The target is a Gp15 family bacteriophage protein from Collinsella bouchesdurhonensis.

Target sequence: MIDLRRKNLPCELWCGEREGWLAIQTDYRVWLEFDRSLREDHMASYCVFADAVPAGTDWIPSALEFLQAKNATPHMEEATDDGLQTPTLDPILDGSYIYASFLQAYGIDLLQTDMHWHVFCALLVSLPQETMISRIRSYRSWQKSNRKHEDAMLELRRIWALPAPEDSETLAWQQAAFGAL

Starting minibinder sequence: SLKEKFKRIIEAAKKGKGIALLEKLSEKELFSFALFAYLYLTAKGEEHYKPTVFAQVEEVMYSKKRRRQ

Folding the sequences together gives this model.
């Protein structure tokens, strides 16, 4: 969460008593790659630390908390009927629409801007409803409630659907990464 | 697959028999393993094994760090 009482955003992780506080890279691209590596191969191919890399494992809860940006996004999804979080956004698969929406709504060229991960997350969830990415998210989260639009919305939900997890284990693993928030 | 390899190492480490397997991992692989193991044990509701598993991971990590110097 962005804390308006603080001048500076988080730029260090607590890595345990032996390692202490260690500086991290805060740019959103680093954390997108970290998130991708967790999702796809569970192999962090990109180090999030700026200088010293911790030995040990106490850094992991801190890194996951930073990745989740839970204070910048009060909740991941509005779908709570099954108790599982169903994402309506994939920052990698939706990259073109996110890029265009930031340019349209904020005048920000994401490819030319360094941006703290928490700032990126806050702006992303705040994108105006008129942007294409916000429309896509609404199609993905649509619930049957209006008979006049049922067929059209079902088709839009089908067209824009994100890939389902390959199995229930993959889904549970993804929720373990994000369910801490 | 790498995921299946990591799962086998976690199961061995839960029994205190992970050191030899973890020593075979590169430092990069060990970094990734720590993340995977944390999330895997959480997802399975087996967090009580984290102290045992991570003690072995840390022993190997610090051993490799000393050898690099």
């Amino acid at each position: 969460m962005i804390d308006l009482r603080r001048k500076n955003l988080p730029c260090e992780l607590w890595c345990g008593e032996r390692e202490g506080w260690l500086a991290i890279q805060t740019d959103y691209r680093v954390w997108l790659e970290f998130d991708r590596s967790l999702r796809e191969d569970h192999m962090a191919s990109y180090c999030v630390f700026a200088d010293a890399v911790p030995a040990g494992t106490d850094w992991i809860p801190s890194a996951l908390e930073f990745l989740q940006a839970k204070n910048a996004t009060p909740h991941m999804e509005e779908a709570t009927d099954d108790g599982l979080q169903t994402p309506t956004l994939d920052p990698i698969l939706d990259g073109s629409y996110i890029y265009a929406s930031f340019l349209q709504a904020y005048g920000i060229d994401l490819l030319q801007t360094d941006m703290h991960w928490h700032v990126f997350c806050a702006l992303l969830v705040s994108l105006p409803q008129e942007t294409m990415i916000s429309r896509i998210r609404s199609y993905r989260s649509w619930q049957k409630s209006n008979r006049k639009h049922e067929d059209a919305m079902l088709e839009l939900r089908r067209i824009w659907a994100l890939p389902a997890p390959e199995d229930s284990e993959t889904l549970a693993w993804q929720q373990a990464a994000f369910g801490a928030l | 697959s790498l995921k299946e390899k990591f799962k086998r190492i976690i199961e061995a480490a839960k029994k205190g028999k992970g050191i030899a397997l973890l020593e075979k991992l590169s430092e990069k692989e060990l970094f990734s393993f720590a993340l995977f193991a944390y999330l895997y044990l959480t997802a399975k509701g087996e967090e009580h094994y984290k102290p045992t598993v991570f003690a072995q991971v840390e022993e190997v990590m610090y051993s490799k760090k000393r050898r690099r110097q």

Nothing here is measured experimentally; both the structures and the effects on binding are computational predictions.

The first mutant is E58I. In the binder's fourth helix, Glu58 lies against target Gly56 and hydrogen-bonds to the backbone and side chain of Thr57, close to the like charge of Asp58. Following E58I, the complex shows severely impaired predicted binding. Isoleucine keeps only the Gly56 contact, which suggests that the hydrogen bonds are worth more than any relief from repulsion. The starting design remains the template, the best design so far, on which each new mutant is built.

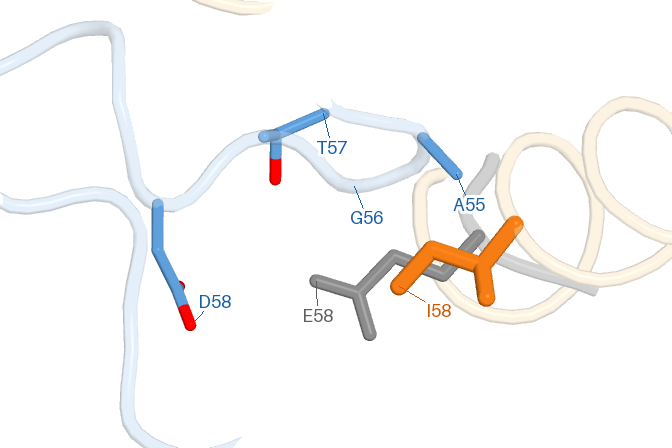
E58I beside target Gly56, Thr57 and Asp58, with the old side chain in gray, the new one in orange and target residues in blue. Throughout, dashed lines are the polar contacts of just the one model drawn; the description keeps to bonds found in a majority of the models.

F36N+T42Y alters the binder's third helix, where Phe36 rests on target Trp173 and Thr42 on target Ala176. As a variant of the template, it is predicted to be a weaker binder. Both new residues keep those partners, and Asn36 adds a hydrogen bond to the backbone of target His42. A small amide may be a poor replacement for a ring beside tryptophan, though the bulky Tyr42 could also be responsible.

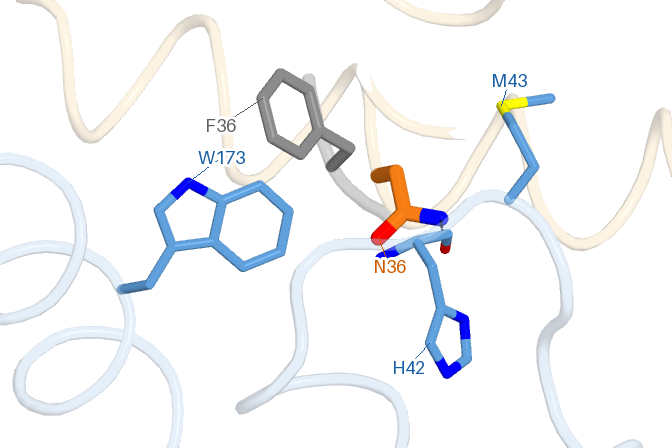
F36N with target His42, Met43 and Trp173.

E46L+Y62R replaces binder Glu46, a loop residue with no steady partner, and Tyr62, which lies against target Arg18, Ala55 and Gly56 and hydrogen-bonds to Glu19. In this mutant, predicted recognition of the target is essentially intact, and the template stays. Leu46 finds no partner either, while Arg62 gives up the tyrosine's contacts and sits near the like charge of target Arg18. Those contacts seem less important than they look.

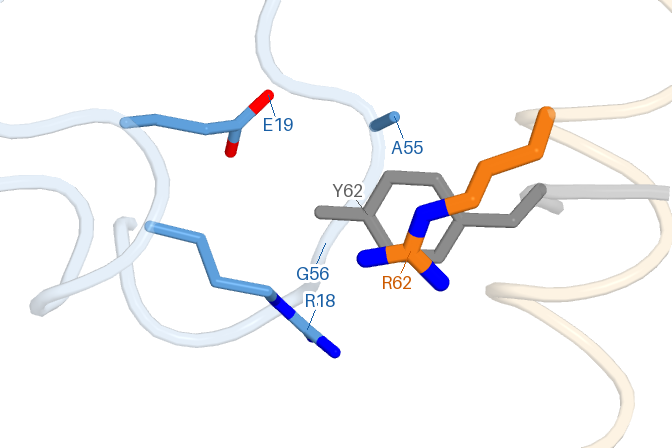
Y62R with target Arg18, Glu19, Ala55 and Gly56.

S32W enlarges a serine in the binder's third helix that touches target Met43. One would expect this mutant to bind about as tightly as the template, and it is not kept. The tryptophan reaches target Phe34, Ser37 and Ala44 as well as Met43, so there appears to be room here, but little reward for filling it.

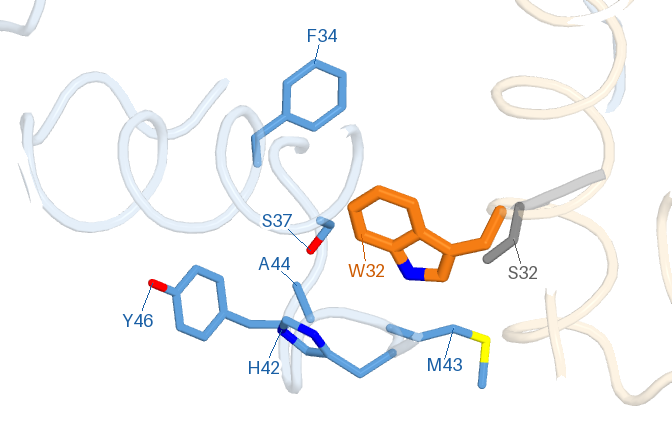
S32W among target Phe34, Ser37, Met43 and Ala44.

K28E reverses the charge of binder Lys28, which only grazes target Ser45. Following K28E, modelled binding is about unchanged, and the template stands. Glu28 makes no lasting contact, consistent with a peripheral side chain in this design.

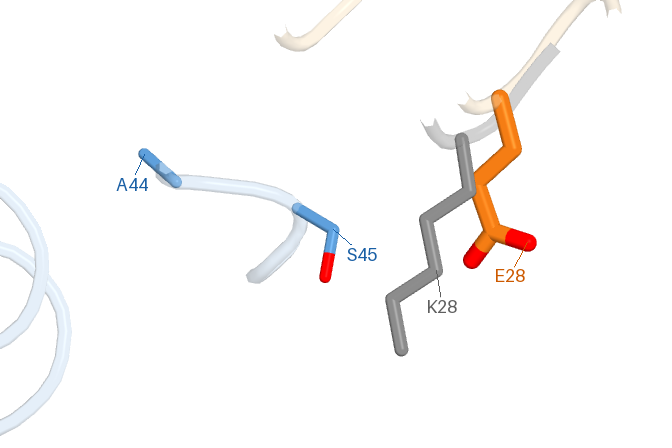
K28E near target Ala44 and Ser45.

F54Y adds a hydroxyl to binder Phe54, which leans on target Thr57 from the fourth helix. The mutant is predicted to be about as effective a binder as the template and is set aside. Tyr54 meets the same threonine, and its hydroxyl apparently adds nothing useful.

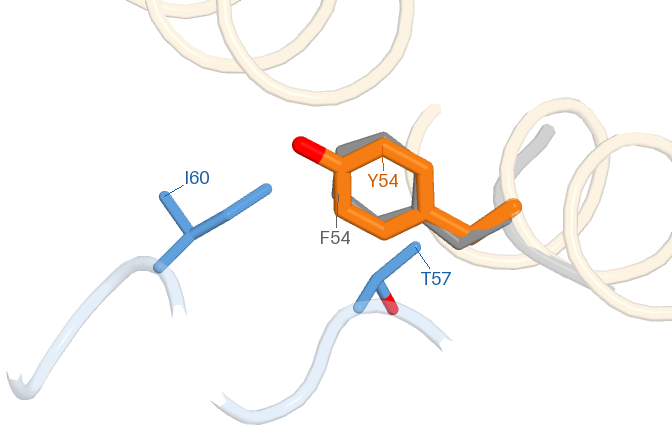
F54Y with target Thr57 and Ile60.

K28E+Y62M combines the charge reversal near target Ser45 with replacement of the binder tyrosine that spans target Arg18, Glu19, Ala55 and Gly56. Here, computed recognition of the target is poorer. Glu28 now hydrogen-bonds to Ser45, but Met62 just brushes Ala55. Since K28E alone is neutral, the methionine or the pairing is the likely cause. Lost tyrosine contacts cannot be the whole explanation, because E46L+Y62R loses them too.

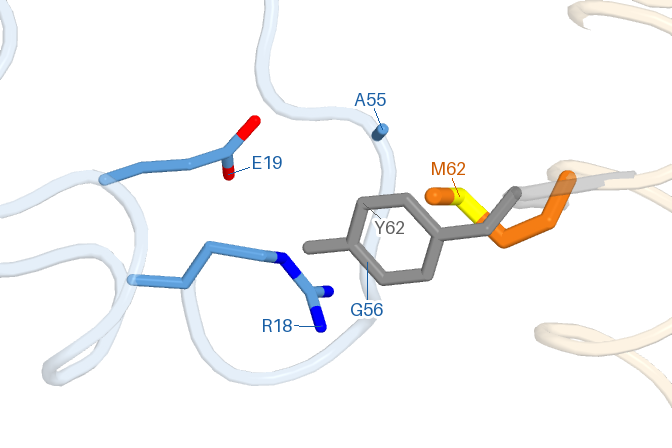
Y62M with target Arg18, Glu19, Ala55 and Gly56.

Y40L+F54L turns two binder aromatics into leucines: Tyr40, which scarcely reaches target Trp173, and Phe54, on target Thr57. One would expect this mutant to bind more tightly, and it becomes the template. Leu40 settles against Trp173, Leu54 keeps Thr57, and binder Lys3 gains contact with target Asp41. The smaller side chains may fit more easily, although neither substitution can be credited separately.

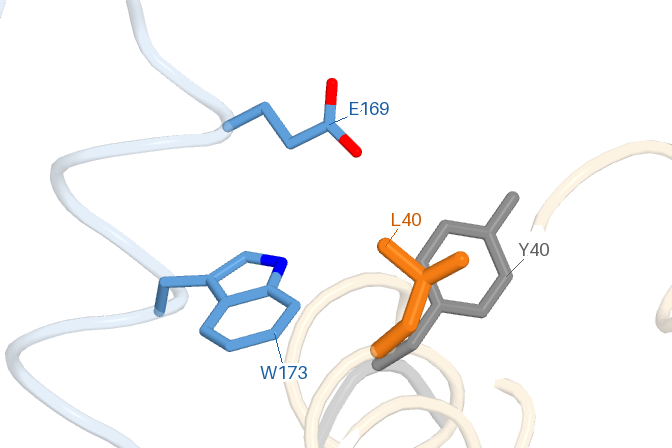
Y40L with target Glu169 and Trp173.

K28D+F31N changes binder Lys28, now without a steady partner, and Phe31, which sits against target Phe49, Val53 and Trp59. Following these substitutions, the complex shows roughly unchanged predicted binding, so neither is carried forward. Neither new residue holds a target contact, while binder Ala34 and Met61 pick up target Thr57. The phenyl ring appears dispensable despite its hydrophobic surroundings.

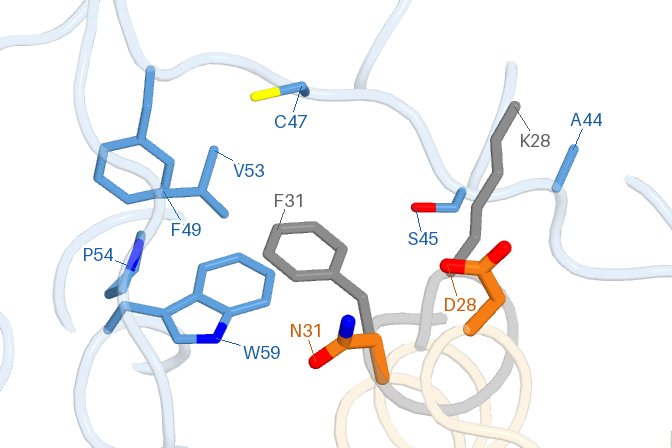
K28D+F31N with target Ser45, Phe49, Val53 and Trp59.

F36W+L54P changes the binder residues facing target Trp173 and Thr57, respectively. As a variant of the template, it is a far weaker binder in the prediction. No reliable bound arrangement emerges, so there are no new contacts to interpret. Proline lacks a backbone amide hydrogen and may disrupt the fourth helix, while the larger tryptophan could crowd the interface.

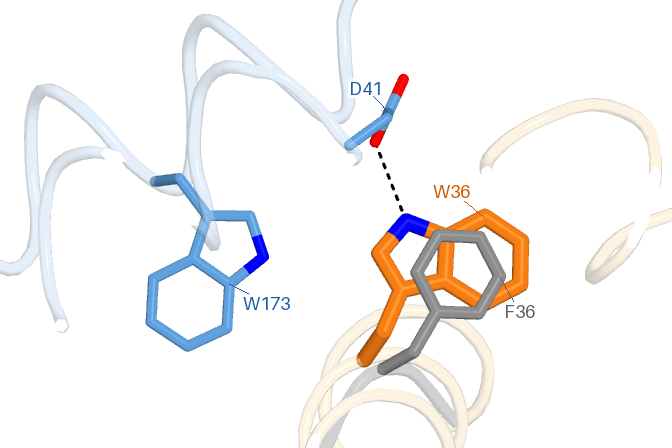
F36W with target Asp41 and Trp173.

F31A cuts the binder ring that meets target Phe49, Val53 and Trp59 back to a methyl group. In this mutant, predicted recognition is better, and it becomes the template. Ala31 touches target Tyr46 instead, while binder residues 40, 42 and 43 lose their contacts with the target helix bearing Trp173. The contacts alone do not explain the gain; perhaps a small side chain lets the third helix seat more comfortably.

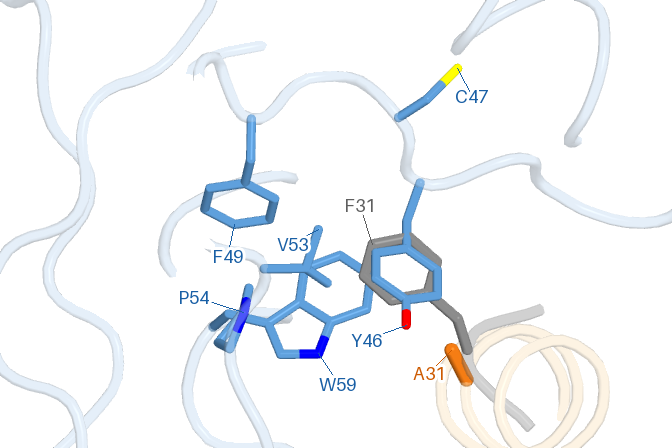
F31A among target Tyr46, Phe49, Val53 and Trp59.

L54V+E58F replaces two binder residues on target Thr57, including the glutamate that hydrogen-bonds to it. One would expect this mutant to bind much more weakly than the template. Val54 still touches Thr57, and Phe58 lies against target Arg18, Ala55 and Gly56, but the hydrogen bonds are gone. The valine may contribute, yet the resemblance to E58I points to loss of the glutamate.

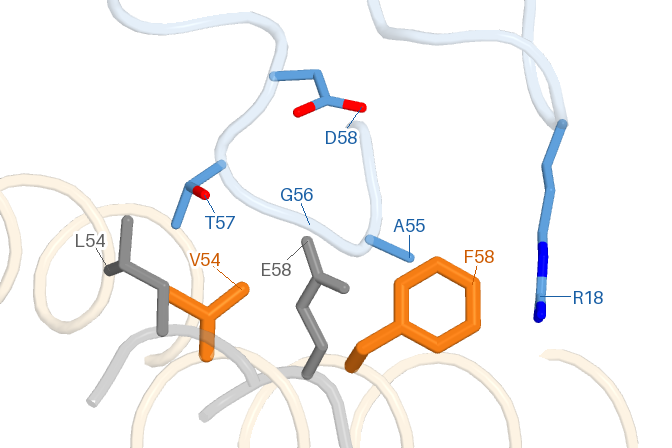
L54V+E58F with target Arg18, Ala55, Gly56 and Thr57.

F36L+K65R changes binder Phe36, on target Trp173, and Lys65, which skims target Ala55 from the fourth helix. Following this pair, the modelled complex shows impaired binding. Leu36 retains Trp173, and Arg65 rests on Ala55 and hydrogen-bonds to the backbone of target Val53. Position 36 may prefer phenylalanine, though each replacement has come with a second substitution.

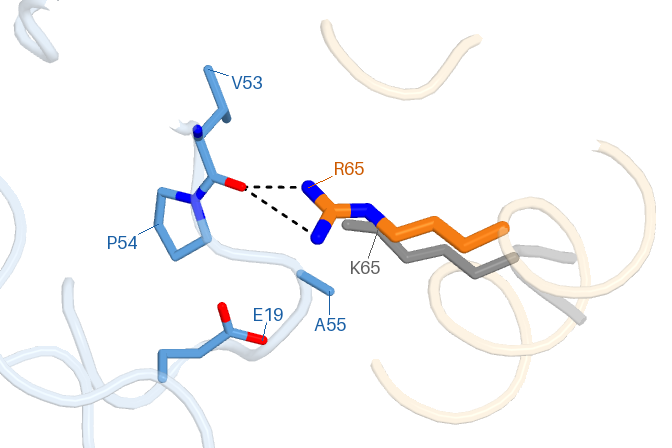
K65R with target Val53, Pro54 and Ala55.

Y62R+K65R pairs that same substitution beside target Ala55 with replacement of binder Tyr62, the partner of target Arg18, Glu19, Ala55 and Gly56. This mutant is predicted to be a stronger binder and takes over as the template. Arg62 again sheds those contacts and lies near Arg18, while Arg65 meets Ala55 and hydrogen-bonds to the backbone of target Pro54. Binder Lys28 also gains a hydrogen bond from its backbone to target Ser45. These new bonds may account for the gain, but neither arginine is tested alone.

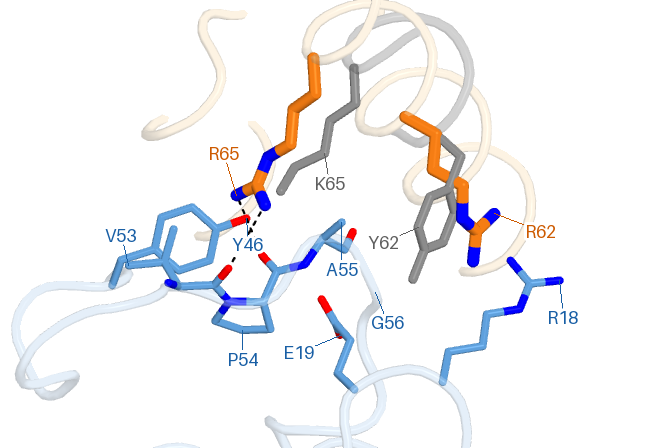
Y62R+K65R with target Arg18, Glu19, Pro54 and Ala55.

K28R+A34T alters binder Lys28, now against target Ser45, and Ala34, which lightly touches target Thr57 and Ile60. Computed recognition of the target is far poorer in this mutant. Arg28 moves to target Cys47, Thr34 presses on Thr57, and the binder shifts, with Ala31 and Ser32 losing target Tyr46 and Met43. A branched threonine may be too bulky here, though the arginine could also drive the shift.

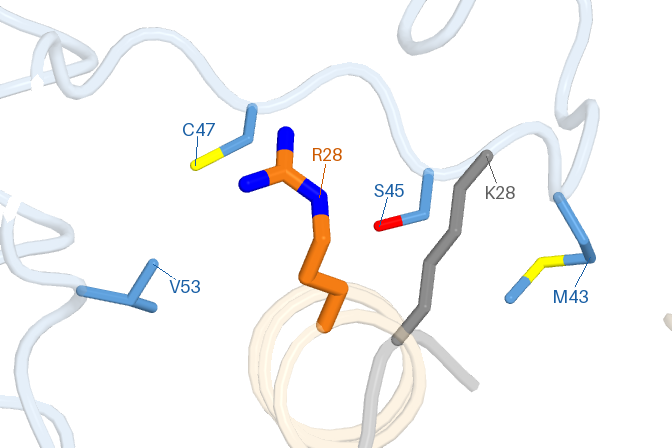
K28R with target Met43, Ser45 and Cys47.

K3G removes a side chain in the binder's first helix that lies against target His42. One would expect it to bind about as tightly as the template, which is retained. Gly3 hardly reaches the histidine, suggesting that this contact contributes little.

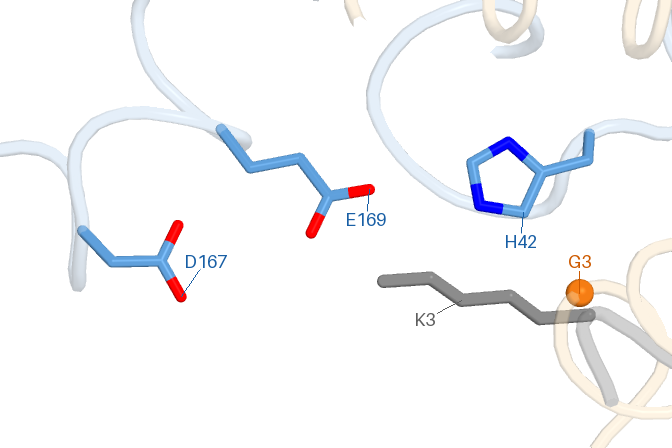
K3G with target His42, Asp167 and Glu169.

The best design overall is therefore F31A+Y40L+F54L+Y62R+K65R, with a confidently modelled interface and far better predicted binding than the start.

Final sequence: SLKEKFKRIIEAAKKGKGIALLEKLSEKELASFALFAYLLLTAKGEEHYKPTVLAQVEEVMRSKRRRRQ

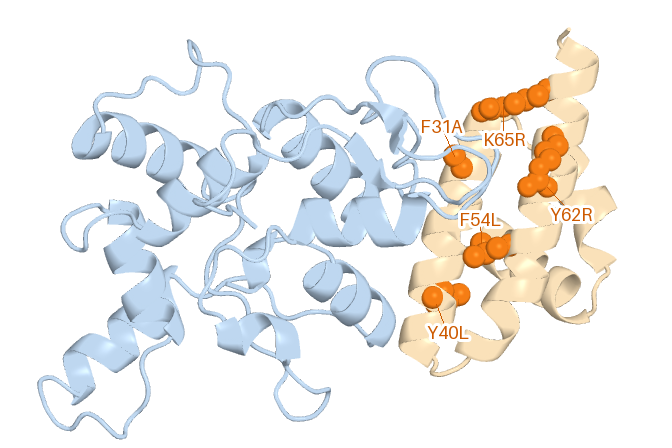
The final complex, with the target in pale blue, the binder in pale orange and side chains that differ from the start as orange spheres.

For this target, the predictions favor a hydrophobic third helix and a fourth helix that hydrogen-bonds to the target loop from Pro54 to Thr57. Binder Leu35, Tyr38 and Leu39 cover a patch including target Phe34, Leu38, Ile60 and Leu64; they are never varied, so their importance is inferred from contacts. Beside them, Phe36 seems worth keeping against target Trp173. The clearest preference is for binder Glu58, bonded to target Thr57 despite the neighboring negative charge.

Around this core, the predictions favor alanine at binder position 31, leucines together at 40 and 54, and arginines together at 62 and 65. They argue against hydrophobic replacements for Glu58 and, less certainly because the substitutions come in pairs, against proline at 54, methionine at 62, and threonine at 34 combined with arginine at 28. Extra contact area is no guarantee of improvement: tryptophan at 32 brings no predicted gain, whereas trimming position 31 to alanine does.